A nanobody against an Erysipelotrichaceae uridine kinase

The target is uridine kinase from Erysipelotrichaceae, possibly one domain of the protein: MWEKEREILRKRASEFPVPCIIAIDGRCGSGKTTLGTLLACDLHADLLHMDDFFLQEYQRTPSRYAAPGENVDHERVEEVLKQWRLHKPFSYQKFDCTKMALGETVSLVPGNILVVEGSYCMHPQLRKYYDYCVFVTIEPSLQQKRLLAREGEQKLAMFNARWIPLEETYFAALDVERQADLVLVSPSL

The starting binder is a nanobody (VHH): QVQLVESGGGLVQPGGSLRLSCAASGFRIITFDMYWVRQAPGKGPEWLSHMLAGGSSTKYTDSVKGRFTISRDNAKNTLYLQMNSLKPDDTAVYYCVAGIGLPSHGDYWGQGTQVTVSS

Predicted complex (target, then binder):
């Protein structure tokens, strides 16, 4: 899956001096997590998932939810990016949905390449850390089909009621697709 | 110790009313998007309504709009669903859900409460 796109990205990554950070933003259901995971494998890279950085309870204010691109703990993501750039061992905590708080500690020895994947990763405060930005999009009807098949009806209802509208507000307000260095369209299967 | 505990279900006649409660502990319900979802026997789950974090903004699916009202009491840390003009098709297990984030692991579900609408 993503064979041609991975080859393009492998070649592009080799053109940057290390340490190098590649960001993959895009629409939910587009396959960006699969692309990021496979690419990190291809490049022997570290992998950071934006889904480990949901808002902590103290951040969940009306103004935070109303502002485009703010539905992620980008403050903690930025700290991870800073620490990764220092090229010394460090740790961070994943947000744990069962605790609704920070949980598992991840220890990381920074390698030469980091892949950051997930919606909101091209937040303006994070973009300055990236050497290459990819945006992965998908046709709306295909997105619905994939989310239904992957998540089931319960989660699809939540995606349509809240998560997709928040993403679309972010993409539009911050012109995320146009700011990317490469735009990929998820193929029909 | 995060918990969502639904209550207030039961047997009611068509045209009747019920008020469901969802008592939350371990977090403040005002800081999360809160949802009501139902699942009828042999059917998939149906999103009914939500109340956005931090405010009073609400949304309803068409099948319950005008009949059901979502609300919360922040002091009691409790979400409510007022259900009026109940129909036999409203028979289901009703769940309270806290929306945490995107995508596949970003929600927390209560155990549910049974509502049965019949003569």
């Amino acid at each position: 899956m993503w064979e041609k796109e991975r080859e393009i990205l492998r070649k592009r990554a080799s053109e940057f001096p290390v340490p190098c950070i590649i960001a993959i933003d895009g629409r939910c259901g587009s396959g960006k997590t699969t692309l990021g995971t496979l690419l990190a494998c291809d490049l022997h890279a570290d992998l950071l998932h934006m889904d480990d950085f949901f808002l902590q309870e103290y951040q969940r204010t009306p103004s935070r939810y109303a502002a485009p691109g703010e539905n992620v703990d980008h403050e903690r993501v930025e700290e991870v990016l800073k620490q990764w750039r220092l090229h010394k061992p460090f740790s961070y905590q994943k947000f744990d949905c069962t605790k609704m708080a920070l949980g598992e500690t991840v220890s990381l020895v920074p390698g030469n390449i980091l892949v950051v994947e997930g919606s909101y990763c091209m937040h303006p405060q994070l973009r300055k850390y990236y050497d290459y930005c990819v945006f992965v999009t998908i046709e709306p009807s295909l997105q619905q089909k994939r989310l239904l098949a992957r998540e089931g009806e319960q989660k699809l209802a939540m995606f349509n009621a809240r998560w997709i509208p928040l993403e679309e507000t972010y993409f539009a307000a911050l012109d995320v697709e146009r700011q990317a260095d490469l735009v990929l369209v998820s193929p029909s299967l | 110790q995060v918990q969502l505990v639904e209550s207030g279900g039961g047997l009611v006649q068509p045209g009747g009313s019920l008020r469901l409660s969802c008592a939350a502990s371990g977090f403040r319900i005002i800081t999360f998007d809160m949802y009501w979802v139902r699942q009828a026997p042999g059917k998939g789950p149906e999103w009914l309504s939500h109340m956005l974090a931090g405010g009073s903004s609400t949304k309803y699916t068409d099948s319950v709009k005008g009949r059901f009202t979502i609300s919360r009491d922040n002091a009691k840390n409790t979400l409510y669903l007022q259900m009026n003009s109940l129909k036999p098709d409203d028979t289901a297990v009703y769940y309270c859900v806290a929306g945490i984030g995107l995508p596949s692991h970003g929600d927390y579900w209560g155990q549910g409460t049974q509502v049965t609408v019949s003569s």

Residues are numbered sequentially along each chain, without an antibody numbering scheme. One side of the target's site includes Asp51, Phe54, Glu57, Arg60, Tyr65 and the stretch from Phe95 to Met100. The other is a helical region running from Glu151 to Trp163. The binder's CDR1 loop lies against Glu57, Arg60 and Met100, CDR2 meets Tyr65 and Arg162, and CDR3 spans both sides, with framework residues along the edges.

Every verdict on binding here comes from calculations on predicted structures, and nothing is measured. Each round makes one or two swaps in the parent sequence, the best design so far, and is compared with it.

Round 1 pairs Y35F with G101Y. The binder's Tyr35, in CDR1, rests on the target's Met158, while Gly101 in CDR3 only grazes Phe54 and Trp163. The modelled interaction gets weaker, and no reliable pose emerges. A ring may not fit where glycine sat, but the loss of Tyr35's hydroxyl could also matter.

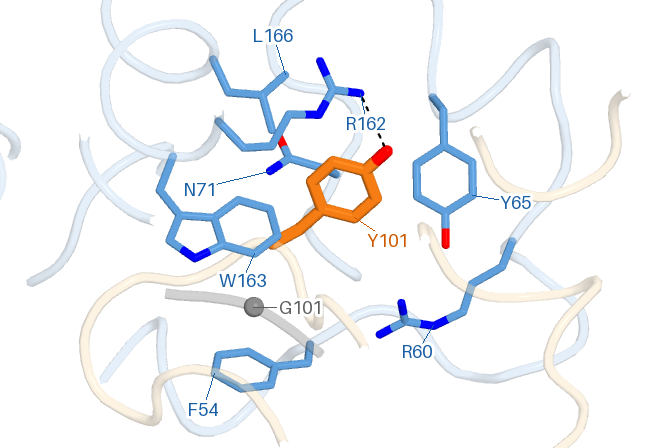
G101Y near the target's Phe54, Tyr65 and Trp163, with the old side chain in gray, the new one in orange and target residues in blue. Dashes in these pictures mark polar contacts in a single prediction; the text follows the consensus of the predictions, so the two can differ.

Round 2 tries D33E in CDR1 and L52P in CDR2. Both old residues meet the target's Arg162, Asp33 through a salt bridge and Leu52 through packing. Predicted affinity falls, and the binder's placement becomes uncertain. Glutamate keeps the charge but reaches farther, and proline restricts the backbone, so either could upset the fit around the arginine.

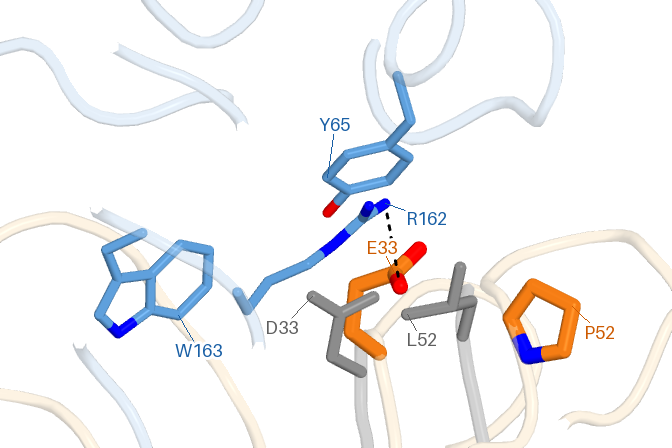
D33E and L52P with the target's Tyr65, Arg162 and Trp163.

Round 3 combines F27Q and D33W, replacing the CDR1 ring that lies on the target's Met100 and the acid that pairs with Arg162. The calculation strongly disfavors the pair and settles on no dependable pose. A hydrophobic contact and a charge pair are both at stake, and their effects cannot be separated.

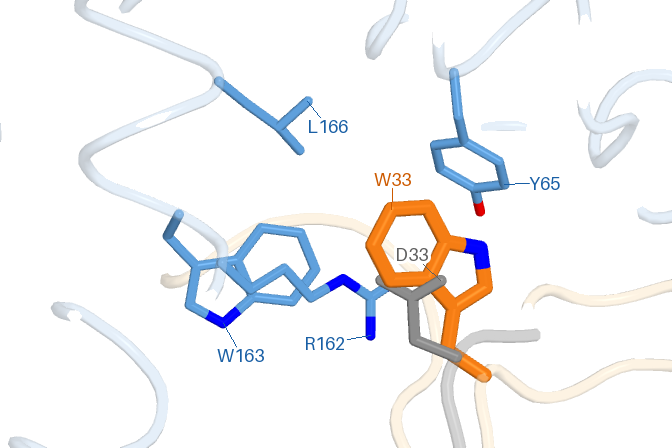
D33W with the target's Tyr65, Arg162, Trp163 and Leu166.

Round 4 brings T31D and L102P. Thr31 in CDR1 hydrogen bonds to the target's Glu57, and Leu102 in CDR3 lies against Trp163 and Glu167. This variant ranks worse, again without a trustworthy pose. Aspartate might be repelled by Glu57, or proline might reshape CDR3.

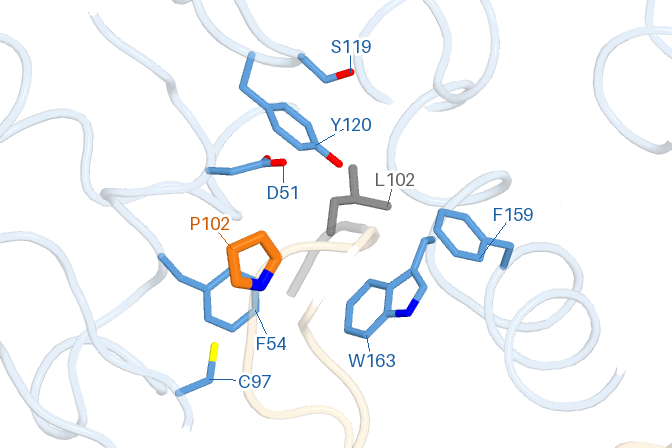
L102P among the target's Asp51, Phe54, Phe159 and Trp163.

Round 5 tests F27K alone, at the binder ring that covers the target's Met100. Predicted affinity falls sharply, and the model cannot place the binder with confidence. A flexible, charged lysine is probably a poor substitute for an aromatic face against methionine. The parent sequence is still the starting design.

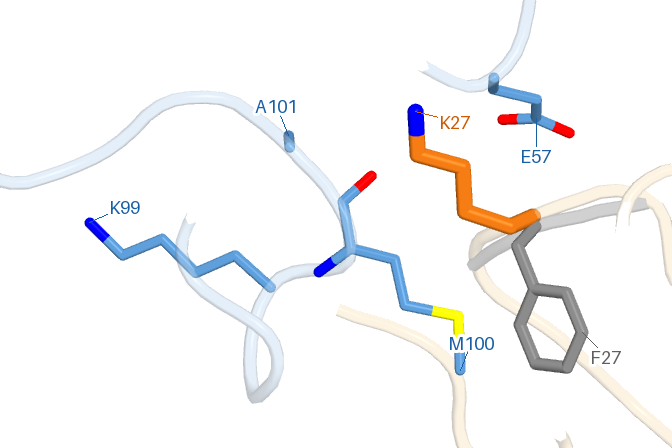
F27K laid onto the earlier design's pose, near the target's Glu57, Lys99 and Met100.

Round 6 joins L102P to Y108F, both in CDR3. Leu102 contacts the target's Trp163 and Glu167, and Tyr108 contacts Met100. The modelled interaction gets much stronger, and this becomes the parent sequence. Pro102 nestles against Phe54, Phe159 and Trp163, Phe108 touches Thr98 as well as Met100, and the binder's Ser104 gains a hydrogen bond to Glu151. A compact, nonpolar proline plausibly suits that aromatic cluster, though neither swap is tested alone. Since proline is acceptable here, T31D becomes the likelier cause of the loss in round 4.

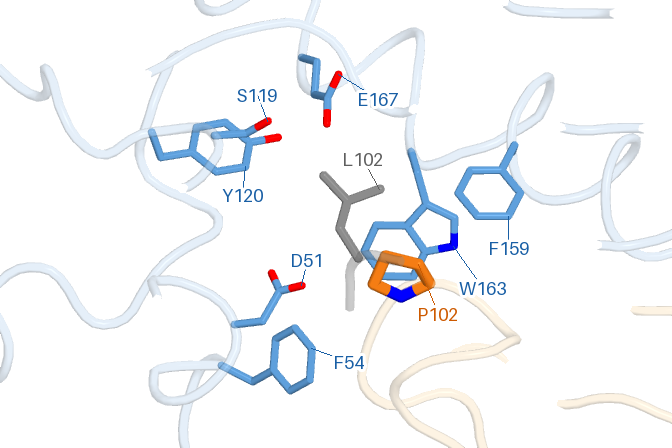
L102P with the target's Phe54, Phe159, Trp163 and Glu167.

Round 7 makes P102W, replacing the proline that sits among the target's three aromatic rings. The swap is predicted to diminish binding. Trp102 hydrogen bonds to Asp51 and touches Phe54, Asn71, Val72, Tyr120 and Trp163, but no longer Phe159. More contacts need not mean a better fit: the indole may be too bulky, or the loop may miss proline's rigidity.

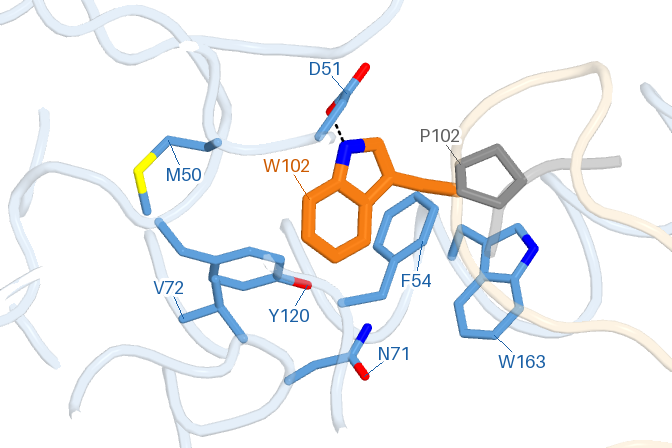
P102W with the target's Asp51, Phe54, Asn71, Val72, Tyr120 and Trp163.

Round 8 returns to the binder's Phe27, on the target's Met100, with F27L. The design ranks worse. Leucine still reaches Met100, so no lost partner explains the drop. Taken with the lysine result, this suggests that the broad aromatic ring matters, either against the methionine or in shaping CDR1.

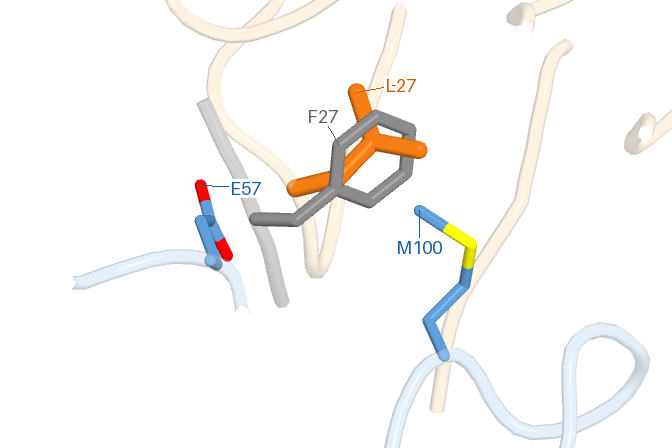
F27L beside the target's Glu57 and Met100.

Round 9 couples T31Y with P103G. In the current parent sequence, Thr31 makes a backbone hydrogen bond to the target's Tyr65, and Pro103 in CDR3 leans on Lys155, Met158 and Phe159. Predicted affinity rises, and both swaps are carried forward. Tyr31 keeps the backbone bond and adds packing against Glu57 and Arg60, while Gly103 makes only glancing contact. The binder's Val97 and Asp107 gain packing on Met158 and Lys155 respectively. The ring's added surface could help, as could a more flexible CDR3 settling against the helix.

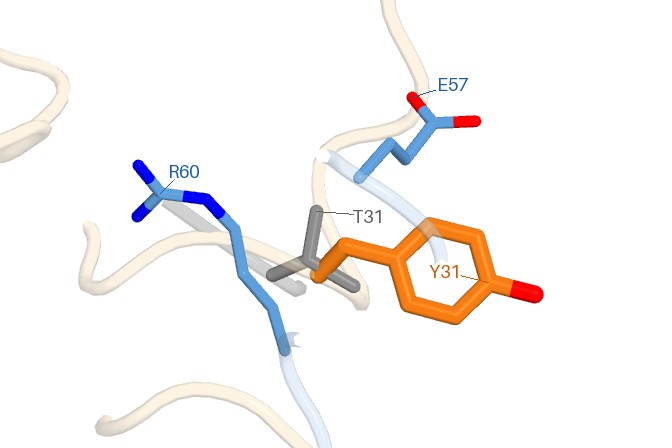
T31Y with the target's Glu57 and Arg60.

Round 10 introduces F32L and G103D. Phe32 in CDR1 lies against the target's Arg60 and Met100, and Gly103 brushes Asp51, Phe54 and Phe159. The modelled interaction gets far weaker. Leu32 keeps both partners, but Asp103 lands near the target's Asp51, where like charges probably repel. The binder's Val2 also loses its packing on Lys99 and Met100, and Tyr31 its bond to Tyr65, so the smaller residue at 32 may share the blame.

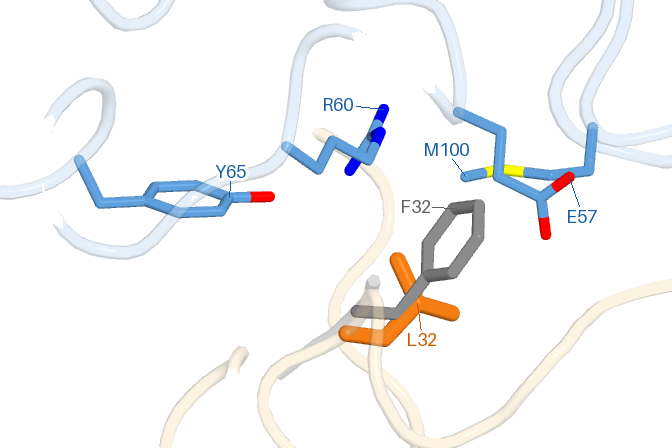
F32L with the target's Glu57, Arg60, Tyr65 and Met100.

Round 11 makes the single swap R28T in CDR1, where Arg28 has a backbone hydrogen bond to the target's Glu57. The calculation favors it, and Thr28 joins the parent sequence. Threonine now hydrogen bonds to Glu57, although the binder's Ser104 loses its bond to Glu151. Arginine had formed no salt bridge here, and a short hydroxyl-bearing side chain may meet the carboxylate with less flexibility to give up.

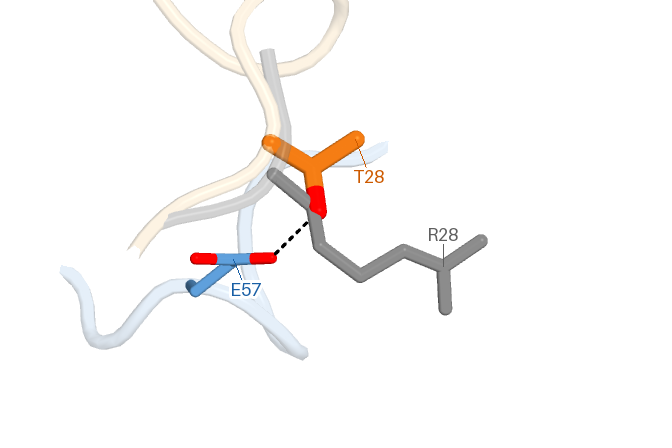
R28T beside the target's Glu57.

Round 12 pairs L52H with G101S. Leu52 rests on the target's Arg162, and Gly101 skims Phe54 and Trp163. The result ranks far worse. His52 hardly reaches Arg162, Ser101 presses on Phe54, and the binder's Ser104 loses its backbone bond to Lys155. Poorer packing in CDR2 and a displaced CDR3 are both plausible causes.

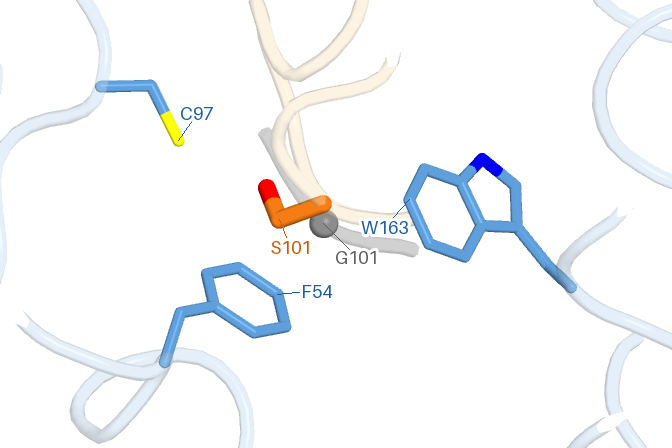
G101S with the target's Phe54, Cys97 and Trp163.

Round 13 tries H50T in CDR2, where His50 touches the target's Ala161. This is predicted to diminish binding greatly. Thr50 finds no lasting partner, and the framework shifts: the binder's Val37 and Trp47 lose contacts with Gln154 or Ala157, while Gln39 and Pro45 pick up Glu153. Histidine's bulk may help seat this whole face on the helix.

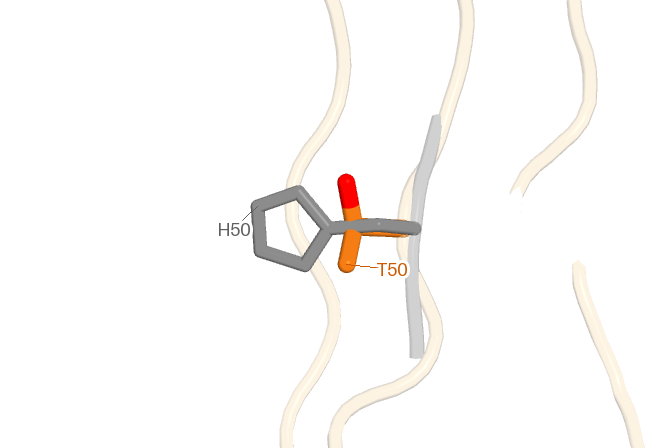
H50T with the old binder laid onto the new pose, and no target residue close enough to be drawn.

Round 14 tests S104H in CDR3, at a serine whose backbone hydrogen bonds to the target's Lys155. Predicted affinity stays about level, and the parent sequence is retained. His104 keeps that bond and adds one to Glu151. An exposed polar bond may do little more than replace bonds to water.

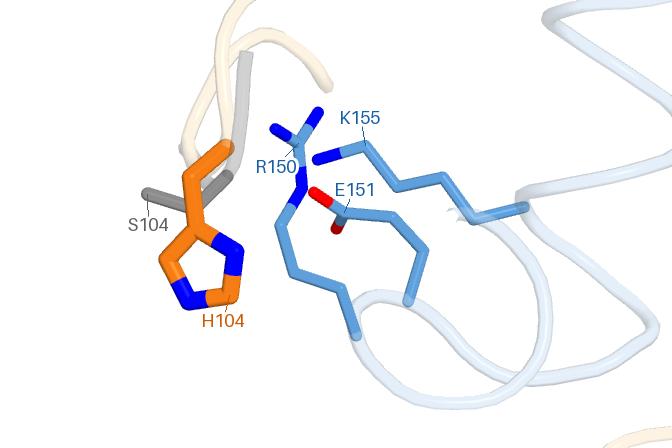
S104H with the target's Arg150, Glu151 and Lys155.

Round 15 combines Y31N with S104H. Tyr31 lies on the target's Glu57 and Arg60 and bonds through its backbone to Tyr65, while Ser104 bonds to Lys155. The ranking is essentially unchanged, and neither swap is kept. Asn31 gives up Arg60 but hydrogen bonds to Glu57 and retains the Tyr65 link, and His104 behaves as before. Because S104H alone is neutral, the ring at position 31 appears dispensable.

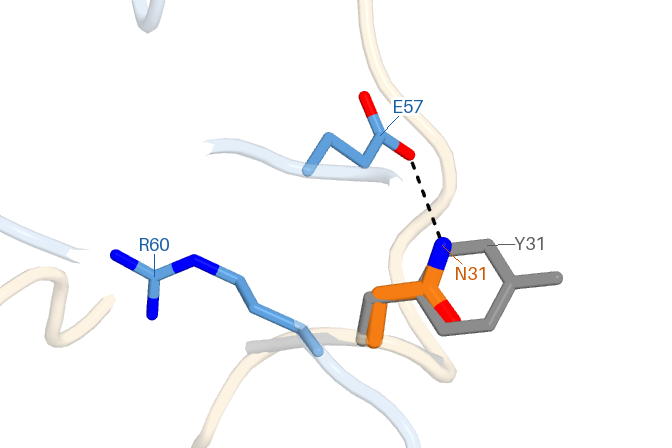
Y31N with the target's Glu57 and Arg60.

Round 16 makes A53P in CDR2, where Ala53 sits against the target's Tyr65. The calculation disfavors it. Proline still touches Tyr65, but the binder's Pro102 loses Phe159, and Val37 and Trp47 leave Gln154. A constrained CDR2 backbone may tilt the binder enough to disturb these distant contacts.

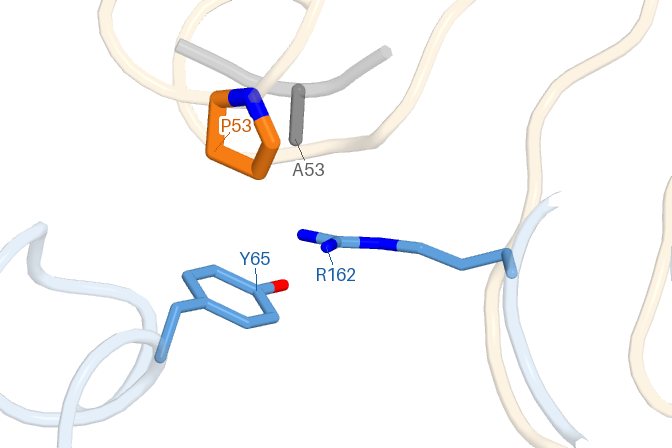
A53P with the target's Tyr65 and Arg162.

Round 17 brings F32E and G101A. Phe32 packs against the target's Glu57, Arg60 and Met100, while Gly101 lightly contacts Phe54 and Trp163. Predicted affinity falls steeply. Glu32 forms a salt bridge with Arg60 and a hydrogen bond to Tyr65 but abandons Met100, and Ala101 meets Phe54. As in round 10, the binder's Val2 loses its packing and Tyr31 its backbone bond. That shared pattern suggests Phe32 organizes this corner, although Ala101 may also contribute to the loss.

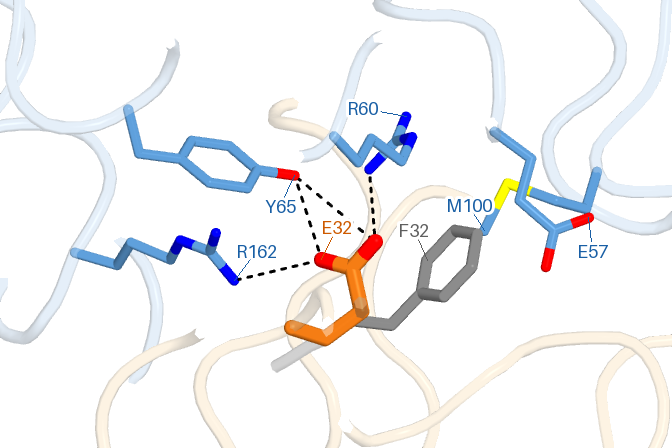
F32E with the target's Glu57, Arg60, Tyr65 and Met100.

The best design overall comes from round 11. It carries R28T, T31Y, L102P, P103G and Y108F, has a confidently predicted interface, and ranks far better than the start: QVQLVESGGGLVQPGGSLRLSCAASGFTIIYFDMYWVRQAPGKGPEWLSHMLAGGSSTKYTDSVKGRFTISRDNAKNTLYLQMNSLKPDDTAVYYCVAGIGPGSHGDFWGQGTQVTVSS

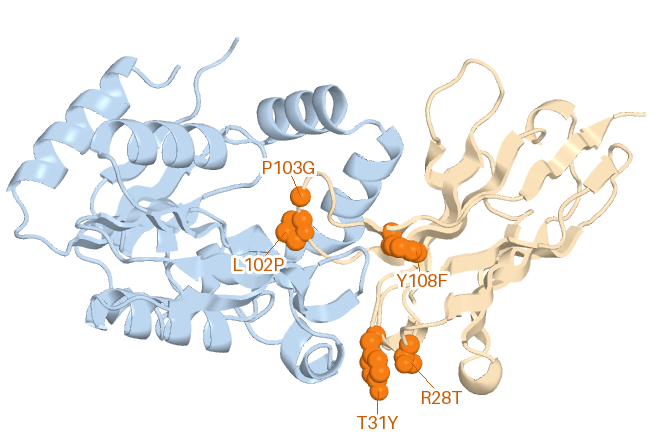
The whole final complex, with the target in pale blue, the binder in pale orange and side chains that differ from the start as orange spheres.

The predictions favor a binder that surrounds the target's Met100 with nonpolar side chains: Val2, Phe27, Phe32, Ile100 and Phe108. The evidence is clearest at position 27, where phenylalanine outranks both leucine and lysine. Against the target's Phe54, Phe159 and Trp163, the calculations prefer a compact proline at binder position 102 to tryptophan, flanked in the best design by glycines. Every variant with a side chain at 101 ranks worse, though each also carries a second swap.

Along the target's helical region, the favored design keeps His50 on Ala161, framework packing on Gln154 and Ala157, and two salt bridges, Asp33 to Arg162 and Asp107 to Lys155. Elsewhere it uses threonine at binder position 28 to bond with Glu57, and alanine at 53 against Tyr65. Binder positions 31 and 104 are more forgiving, accepting tyrosine or asparagine and serine or histidine respectively.

The predictions argue against shrinking His50, putting proline at 53, or trading aromatic packing for smaller or charged side chains. More tentatively, they discourage acids at binder positions 31 and 103, near the target's Glu57 and Asp51. An added hydrogen bond or salt bridge does not by itself raise predicted affinity, and the favored designs keep their packing on both sides of the site.